The target is the sulfur transfer complex subunit TusB from Gallibacterium, and the binder is a nanobody, with each chain numbered sequentially from its first residue.

Target sequence: MFYTLSHHHYDPQQLQALIANIIEQDALLCWQDGVLLPIKYPTIFQPISHYYLLENDVVARDLLSYFSTQQTNFSLITLADLVKLTEEYHPQIGL

Starting nanobody sequence: QVQLVESGGGLVQAGGSLRLSCAASGRTFGLNNMGWFRQAPGKERESVAAIRVYIGKTHYADSVKGRFTISRDNSKNTVYLQMNSLKPEDTAVYYCAASERISDLEPEEYDYWGQGTQVTVSS

The two are predicted to dock like this:
């Protein structure tokens, strides 16, 4: 499955439950205001093996410097990369 | 900046094996792909193998499928190319490359390139 998080706030227990259920054949993207979630909930995002951030949304919020200094479990991707990921992981589930 | 350093090239007889290594250093956090490309004298650079460094997904050129294996270390900063059943047509300079993009075998999508390591397969 391909999970996308677009909001700056989710119930922390529901977010933690989602992340705990992510398996190797799943992918997680934070985009739009969702790029704020790893900053807001760092302990919830720590155990994920890997997740994605949309680069345009990170740059638009002036967060590139913050994320470039993190030694963390994420990749920055473009919209073109996102299209490729949606071909590899399905169905897409927007939250 | 990212720097790539290849090692493990050399001379080997046909049917033999070699293992290439590529170590990435610098700002590696943004890399999504690493791969191996090769160029024989008088020929265009061609794709060999690629790996999505965070998830381990691999792609191979048809000419090397079943003979070559790309892999990564635990840090995701080093990739390896195990080359088995080598043929004289595998003789080339082998280049490590890395990309910030999600890619597979398109060399134009790779941003960073190593200096290359010579592989020579004698008949």
């Amino acid at each position: 499955m391909f999970y996308t998080l677009s909001h700056h706030h989710y119930d922390p227990q529901q977010l933690q439950a989602l992340i705990a259920n992510i398996i190797e054949q799943d992918a997680l993207l934070c985009w739009q205001d969702g790029v704020l979630l790893p900053i807001k909930y760092p302990t919830i995002f720590q155990p994920i093996s890997h997740y994605y951030l949309l680069e345009n949304d990170v740059v638009a919020r002036d967060l590139l410097s913050y994320f470039s200094t993190q030694q963390t479990n994420f990749s920055l991707i473009t919209l073109a990369d996102l299209v490729k990921l949606t071909e590899e992981y399905h169905p897409q589930i927007g939250l | 900046q990212v720097q790539l350093v290849e090692s493990g090239g050399g001379l080997v007889q046909a049917g033999g094996s070699l293992r290439l290594s590529c170590a990435a250093s610098g700002r590696t956090f943004g890399l999504n792909n690493m791969g191996w490309f090769r160029q024989a004298p008088g020929k265009e650079r061609e794709s060999v193998a690629a790996i999505r460094v965070y998830i381990g997904k691999t792609h191979y050129a048809d000419s090397v499928k079943g003979r070559f294996t790309i892999s990564r270390d635990n840090s995701k900063n080093t990739v390896y190319l195990q080359m088995n059943s080598l043929k004289p047509e595998d003789t080339a300079v082998y280049y490590c490359a890395a990309s910030e993009r999600i890619s597979d075998l398109e060399p134009e999508e790779y941003d960073y390139w190593g200096q290359g390591t010579q592989v020579t397969v004698s008949s």

The structures are computed models, and every effect on binding reported here rests on a computed score of the interface, not on an experiment.

## Trial 1: Lys57 to Arg and Arg101 to Ser

Lys57 lies in the second binding loop (CDR2) and Arg101 in the third (CDR3). With both substitutions, the variant is expected to be a much weaker binder than the incumbent, the best design so far, which here is the starting nanobody. In the incumbent, Lys57 packs against target Glu88 and forms a salt bridge with it, while Arg101 pairs with target Glu55 and Asp81 and touches Thr78. The variant's placement is unreliable, so its new contacts cannot be read. Serine has no charge to offer the two acids, which may be part of the loss. The incumbent stays.

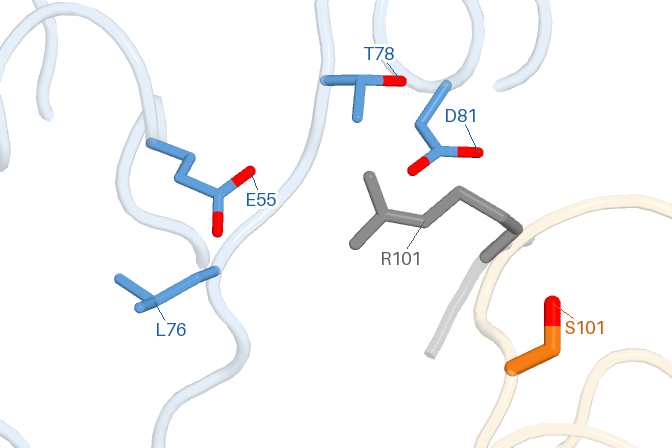
Arg101 to Ser near target residues Glu55, Leu76, Thr78 and Asp81; the old side chain is gray, the new one orange and the target's residues blue. Here and below, any dashes link polar atoms that lie close in one sampled model; a bond that most other predictions lack is treated as absent in the text.

## Trial 2: Ile102 to Asp and Glu109 to Tyr

Both substitutions fall in CDR3, and together they are predicted to bind far more weakly than the incumbent. Ile102 nestles against target Ile77, Asp81, Lys84 and Leu85, and its backbone hydrogen-bonds to Asp81 and Lys84. Glu109 forms a salt bridge with Lys84. No trustworthy position emerges for either new side chain. A charged aspartate probably suits the greasy surface of Ile77 and Leu85 poorly, and tyrosine cannot replace the charge of Glu109. Neither change is kept.

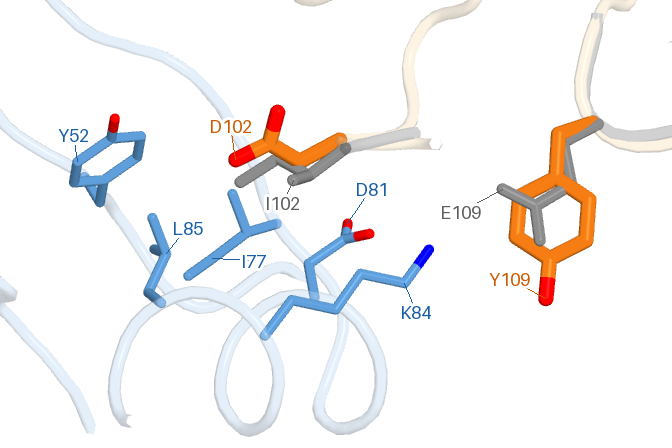
Ile102 to Asp and Glu109 to Tyr, with the variant laid onto the earlier design's pose, near target residues Tyr52, Ile77, Asp81, Lys84 and Leu85.

## Trial 3: Asn32 to Tyr and Arg101 to Phe

Predicted binding is much weaker with this pair, one substitution in the first loop (CDR1) and one in CDR3. The side chain of Asn32 hydrogen-bonds to target Ser75 and to the backbone of Leu76; Arg101 holds the salt bridges to Glu55 and Asp81. The model does not fix the variant's contacts. Phenylalanine brings bulk but no charge, a plausible handicap beside two acids, although Tyr32 may contribute as well. The incumbent is unchanged.

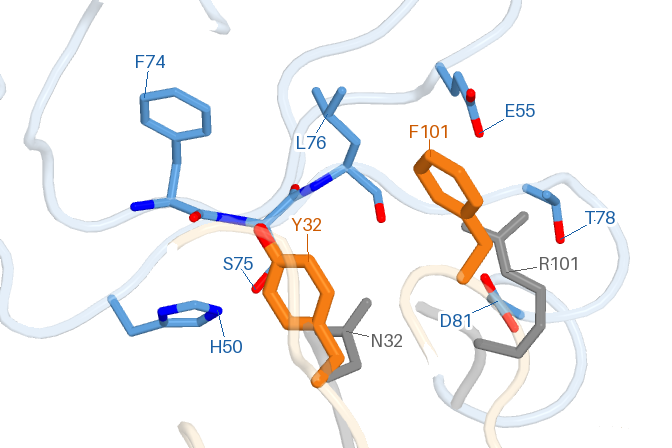
Asn32 to Tyr and Arg101 to Phe, with the variant laid onto the earlier design's pose, near target residues His50, Glu55, Phe74, Ser75, Leu76, Thr78 and Asp81.

## Trial 4: Asn32 to Tyr and Glu100 to Trp

Here Tyr32 returns with a different partner, and the variant is again expected to be a much weaker binder than the incumbent. Asn32 supplies the hydrogen bonds to Ser75 and Leu76, whereas Glu100, in CDR3, only grazes target Leu76 and Asp81. What the new residues touch remains unclear. Both replacements are large and aromatic, so crowding is a reasonable suspicion, but the pair does not show which one matters. Asn32 and Glu100 remain.

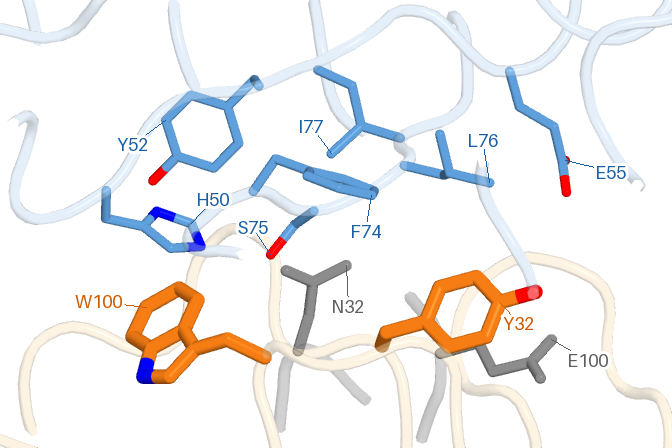
Asn32 to Tyr and Glu100 to Trp near target residues His50, Tyr52, Glu55, Phe74, Ser75, Leu76 and Ile77.

## Trial 5: Tyr54 to Val and Ile102 to Glu

This combination of a CDR2 and a CDR3 substitution is predicted to bind far more weakly. Tyr54 rests its aromatic ring on target His50, and Ile102 fills the patch around Ile77 and Leu85. The variant's own interface cannot be resolved with confidence. Glutamate, like the aspartate of trial 2, places a negative charge where a greasy side chain had been, which is the likelier difficulty; valine also gives up the ring at position 54. The incumbent carries on.

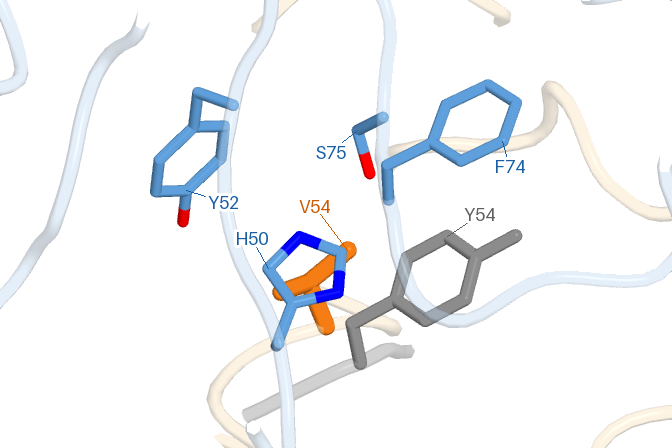
Tyr54 to Val, with the variant laid onto the earlier design's pose, near target residues His50, Tyr52, Phe74 and Ser75.

## Trial 6: Arg52 to Tyr and Ser103 to Thr

Predicted binding is essentially unchanged, so the incumbent keeps its place and neither substitution is adopted. Arg52, in CDR2, begins with a salt bridge to target Glu88; Tyr52 of the binder instead packs against Leu85 and Glu88. Residue 103, in CDR3, brushes Lys84 before and after. Elsewhere, Glu109 loses its salt bridge with Lys84. The new packing may roughly offset the lost charge pairs.

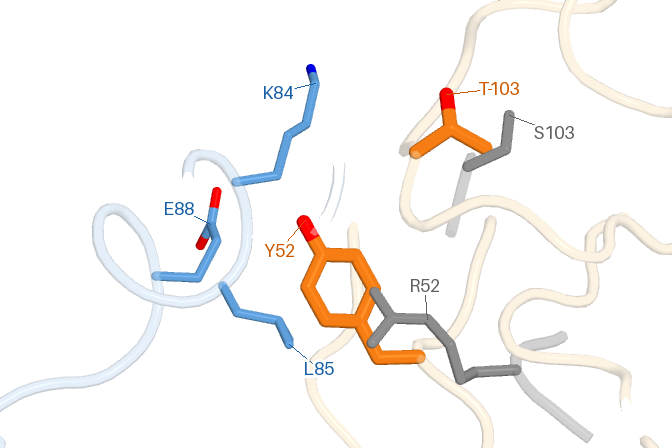
Arg52 to Tyr and Ser103 to Thr near target residues Lys84, Leu85 and Glu88.

## Trial 7: Lys57 to Arg and Arg101 to Ala

With alanine now at position 101 alongside Arg57, the variant is expected to be a much weaker binder. The contacts at stake are those of trial 1: Lys57 with Glu88, and Arg101 with Glu55, Asp81 and Thr78. Their replacements have no dependable position. Alanine, like serine, is small and uncharged, which fits a loss of attraction to the acids. Yet Arg57 is present in both trials, so its share cannot be separated. Both original residues stay.

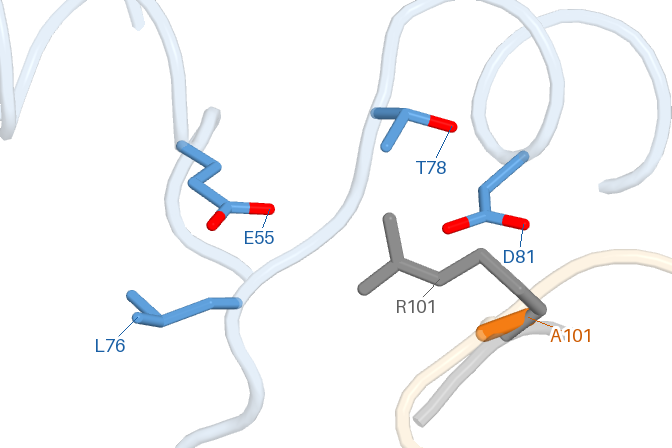
Arg101 to Ala, with the variant laid onto the earlier design's pose, near target residues Glu55, Leu76, Thr78 and Asp81.

## Trial 8: Arg52 to Glu and Ile102 to Val

Predicted binding falls far below the incumbent's. Arg52 begins in a salt bridge with Glu88, and Ile102 in its packing against Ile77, Asp81, Lys84 and Leu85. The modelled variant is too uncertain to show what replaces them. The more evident problem is charge: Glu52 would meet the target's Glu88 with the same sign. Valine stays greasy but is smaller than isoleucine. The incumbent is retained.

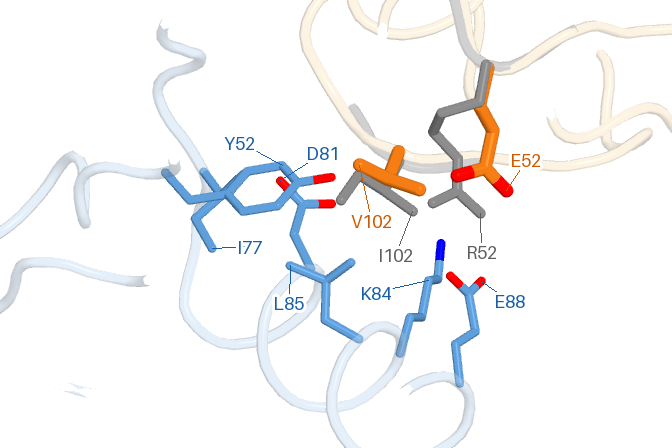
Ile102 to Val and Arg52 to Glu, with the variant laid onto the earlier design's pose, near target residues Tyr52, Ile77, Asp81, Lys84, Leu85 and Glu88.

## Trial 9: Ile102 to Leu and Ser103 to Glu

These neighboring CDR3 substitutions are together predicted to bind much more weakly than the incumbent. Ile102 contributes its packing and backbone hydrogen bonds, while Ser103 merely brushes Lys84. The variant's contacts are not reliably modelled. Leucine is as greasy as isoleucine, and Glu103 could in principle attract Lys84, so the known contacts do not explain the result. Ile102 and Ser103 remain.

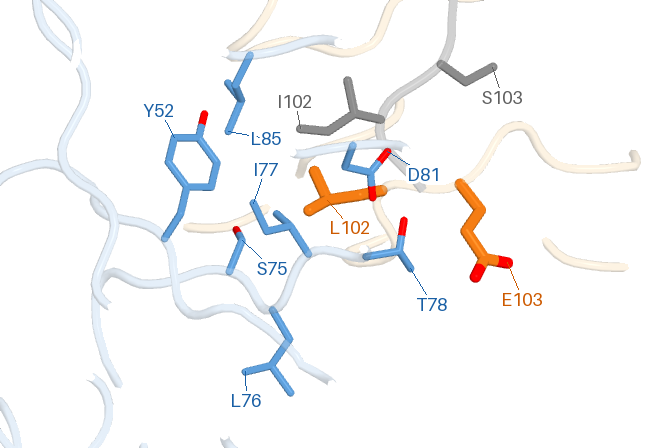
Ile102 to Leu and Ser103 to Glu near target residues Tyr52, Ser75, Leu76, Ile77, Thr78, Asp81 and Leu85.

## Trial 10: Ile102 to Val and Glu109 to Arg

The pair is expected to be a weaker binder, though the drop is smaller than in trial 9. Val102 trims the side chain facing Ile77 and Leu85, and Arg109 replaces the acid that pairs with Lys84. Where they settle is uncertain. Arginine and Lys84 are both positive, so repulsion is a sensible suspect, with the smaller valine possibly adding to it. The incumbent does not change.

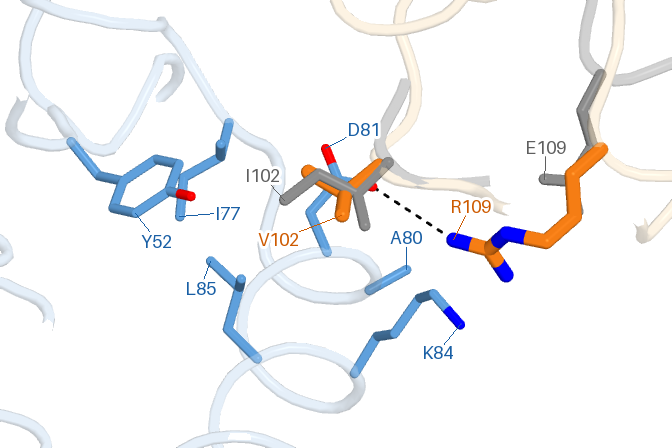
Ile102 to Val and Glu109 to Arg near target residues Tyr52, Ile77, Ala80, Asp81, Lys84 and Leu85.

## Trial 11: Glu100 to Asn and Arg101 to Asp

Predicted binding is much weaker for this CDR3 pair. Glu100 makes only slight contact with Leu76 and Asp81, but Arg101 has salt bridges to Glu55 and Asp81. No firm contacts can be assigned to the variant. Asp101 would turn attraction to those two acids into repulsion, a likely contributor, while the effect of Asn100 is not isolated. Glu100 and Arg101 stay.

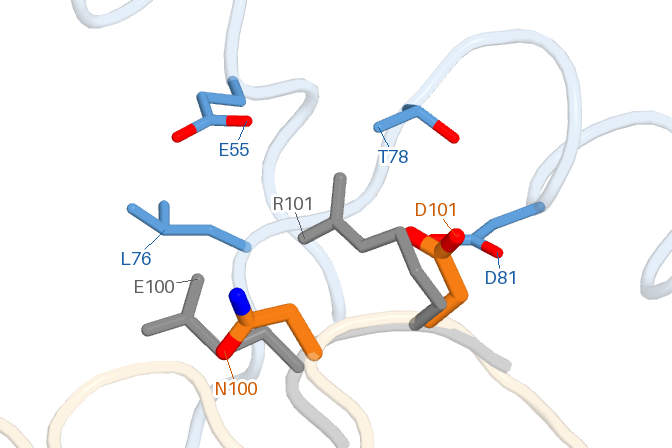
Arg101 to Asp and Glu100 to Asn near target residues Glu55, Leu76, Thr78 and Asp81.

## Trial 12: Ile55 to Arg and Glu100 to Arg

This variant is predicted to bind more tightly and becomes the incumbent, carrying Arg55 and Arg100 forward. Ile55, in CDR2, had only skimmed target Tyr52 and Tyr89. The side chain of Arg55 hydrogen-bonds to the backbone of Asp26 and His50 and packs on Asp26 and Tyr89. Arg100 touches Leu76 and Asp81 as lightly as Glu100 did. The gain comes despite losing Asn32's bond to the Leu76 backbone and Lys57's salt bridge with Glu88. Arg55's new polar contacts probably help, but Arg100 may also contribute.

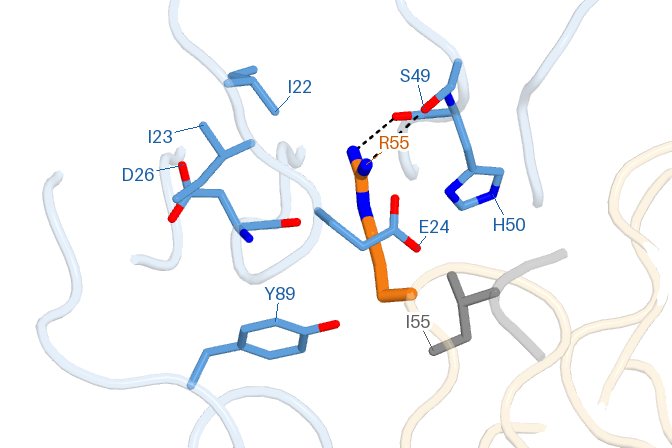
Ile55 to Arg near target residues Ile22, Ile23, Glu24, Asp26, Ser49, His50 and Tyr89.

## Trial 13: Asn33 to Ser and Tyr54 to Gly

Predicted binding is stronger again, and Ser33 and Gly54 join the incumbent. Residue 33, in CDR1, has no steady target contact before or after. Gly54 gives up Tyr54's packing on His50 for a faint touch on His50 and Ser75. The binder shifts on the target, and Phe29 now packs against Phe67, Ser68 and Phe74. Asn32's bond to Ser75, Lys57's packing on Glu88 and Arg101's salt bridge with Glu55 disappear. The greasy contacts of Phe29 may compensate, but the two substitutions cannot be told apart.

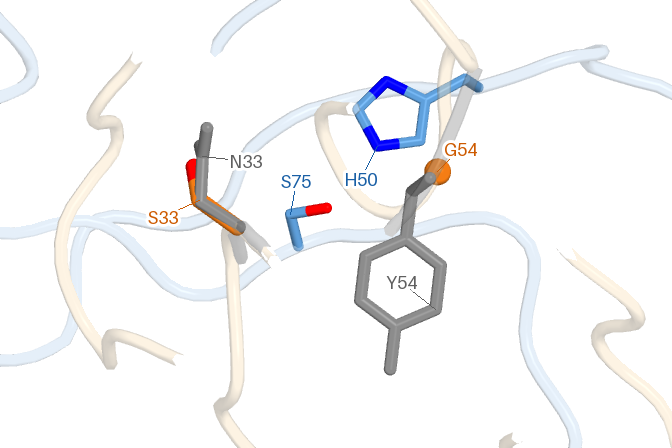
Tyr54 to Gly and Asn33 to Ser, with the old binder laid onto the new pose, near target residues His50 and Ser75.

## Trial 14: Arg52 to Lys and Ile102 to Ala

The variant is expected to be a much weaker binder than the incumbent. Arg52 pairs with Glu88, although it also sits near the like-charged Lys84; Ile102 packs on Asp81 and Leu85, with a backbone hydrogen bond to Asp81. The replacements cannot be placed with confidence. Lysine keeps the positive charge, so alanine's lost greasy surface is the more apparent weakness, though not an isolated one. Arg52 and Ile102 remain.

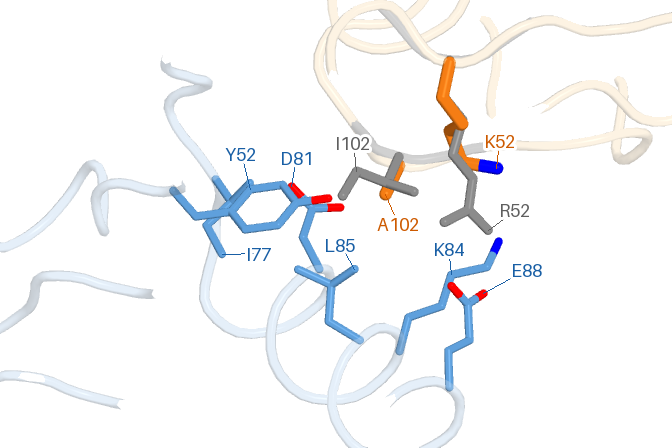
Ile102 to Ala and Arg52 to Lys, with the variant laid onto the earlier design's pose, near target residues Tyr52, Ile77, Asp81, Lys84, Leu85 and Glu88.

## Trial 15: Gly54 to His and Ile102 to Leu

Together these substitutions are predicted to bind more tightly, and both enter the incumbent. His54 packs on target His50, where glycine had little to offer. Leu102 reaches Tyr52, Ile77, Asp81 and Leu85, and its backbone hydrogen-bonds to Asp81 and Lys84. Asn32 regains its bond to Ser75 and Glu109 its salt bridge with Lys84, while Asp104 loses its own pairing with Lys84. Broader greasy and aromatic contact plausibly helps, without showing which substitution matters more.

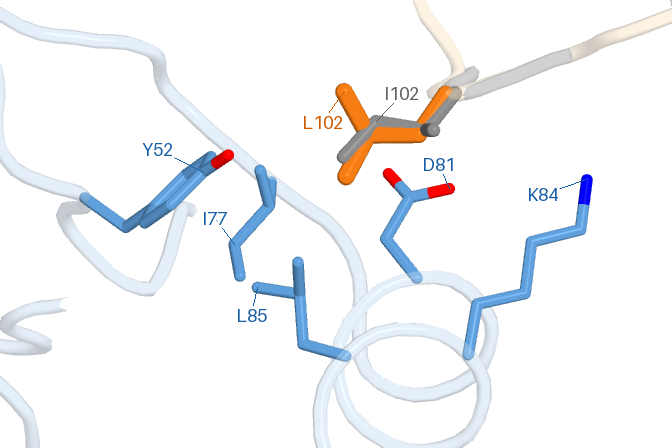
Ile102 to Leu near target residues Tyr52, Ile77, Asp81, Lys84 and Leu85.

## Trial 16: Phe29 to Leu and Glu109 to Phe

Predicted binding is much weaker than the incumbent's. Phe29, in CDR1, packs on Phe67, Ser68, Phe74 and Leu76; Leu29 keeps all but Phe67. Phe109 makes no steady contact, so Glu109's salt bridge with Lys84 is gone. Asn32 also loses its bond to Ser75. His54 gains packing on Ser75 and Asp104 a salt bridge with Lys84, evidently without making up the difference. The lost aromatic ring and lost charge both seem relevant. Phe29 and Glu109 are kept.

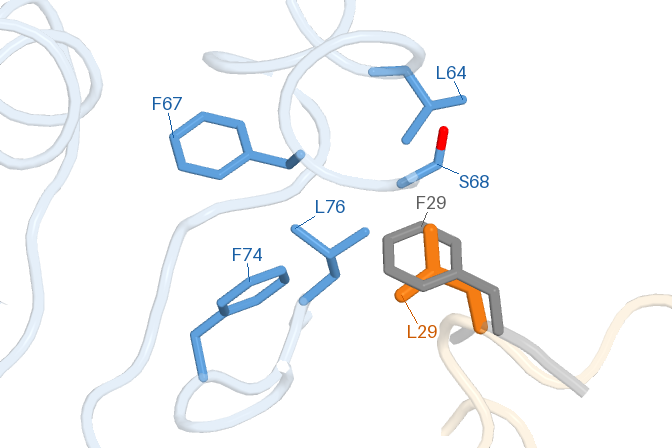
Phe29 to Leu near target residues Leu64, Phe67, Ser68, Phe74 and Leu76.

## Trial 17: Arg100 to Asp and Ser103 to Gln

This CDR3 pair is predicted to bind far more weakly, so the incumbent stands. Arg100's light touch on Leu76 and Asp81 vanishes with Asp100, while Gln103 gains a hydrogen bond to Lys84. Arg101 recovers its salt bridge with Glu55 and its packing on Thr78. Against that, Glu106 and Glu109 lose their salt bridges with Lys84, and Arg55 no longer packs on Tyr52. Losing two charge pairs may outweigh the gains, but the contacts do not say which substitution causes this.

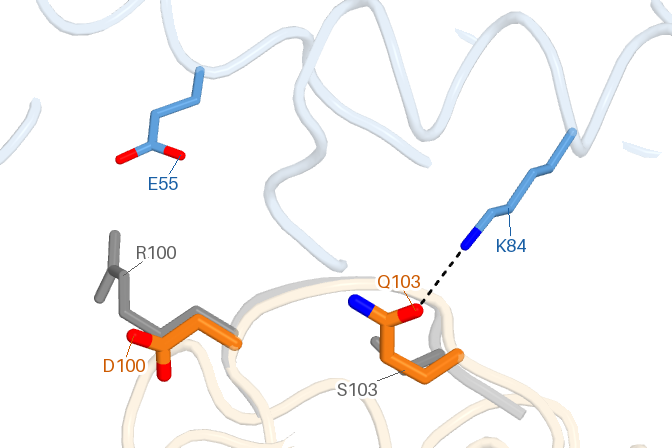
Arg100 to Asp and Ser103 to Gln near target residues Glu55 and Lys84.

## The best design

The incumbent from trial 15 is the overall best, and is expected to be a far stronger binder than the starting nanobody. It carries Ser33, His54, Arg55, Arg100 and Leu102.

Final nanobody sequence: QVQLVESGGGLVQAGGSLRLSCAASGRTFGLNSMGWFRQAPGKERESVAAIRVHRGKTHYADSVKGRFTISRDNSKNTVYLQMNSLKPEDTAVYYCAASRRLSDLEPEEYDYWGQGTQVTVSS

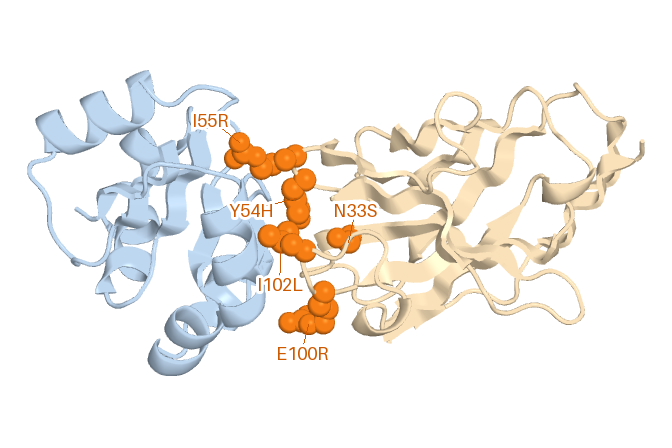
The whole final complex, with the target pale blue, the binder pale orange and the side chains that differ from the start shown as orange spheres.

## What this target wants from a binder

The predictions favor a greasy side chain at binder position 102, set against target Tyr52, Ile77 and Leu85. Leucine serves in the best design, though it also appears in a weaker pair with Glu103. Aspartate, glutamate, alanine and valine all occur in weaker pairs, so acids and undersized side chains look risky.

Around that center, charge and polarity matter. Arg55 is favored for reaching the target backbone at Glu24 and Asp26, though it arrived together with Arg100. An acid at 109 suits Lys84; tyrosine, arginine and phenylalanine there all accompany weaker predictions. Arg52 suits Glu88, but tyrosine costs little, while glutamate is best avoided. Lys57 also pairs with Glu88, and arginine there remains unresolved because it was tried only beside changes at 101.

In CDR1, the predictions favor phenylalanine at 29 for the pocket around Phe67 and Phe74, and a compact, hydrogen-bonding asparagine at 32 rather than tyrosine. At 54, histidine packs well on His50, yet glycine also featured in an improvement, so a ring is useful rather than essential.

Arg101 is worth keeping, since every replacement came with much weaker predicted binding, even though the best design shows no key contact for it. Most substitutions were tested in pairs, so these preferences are guides to be tested one position at a time.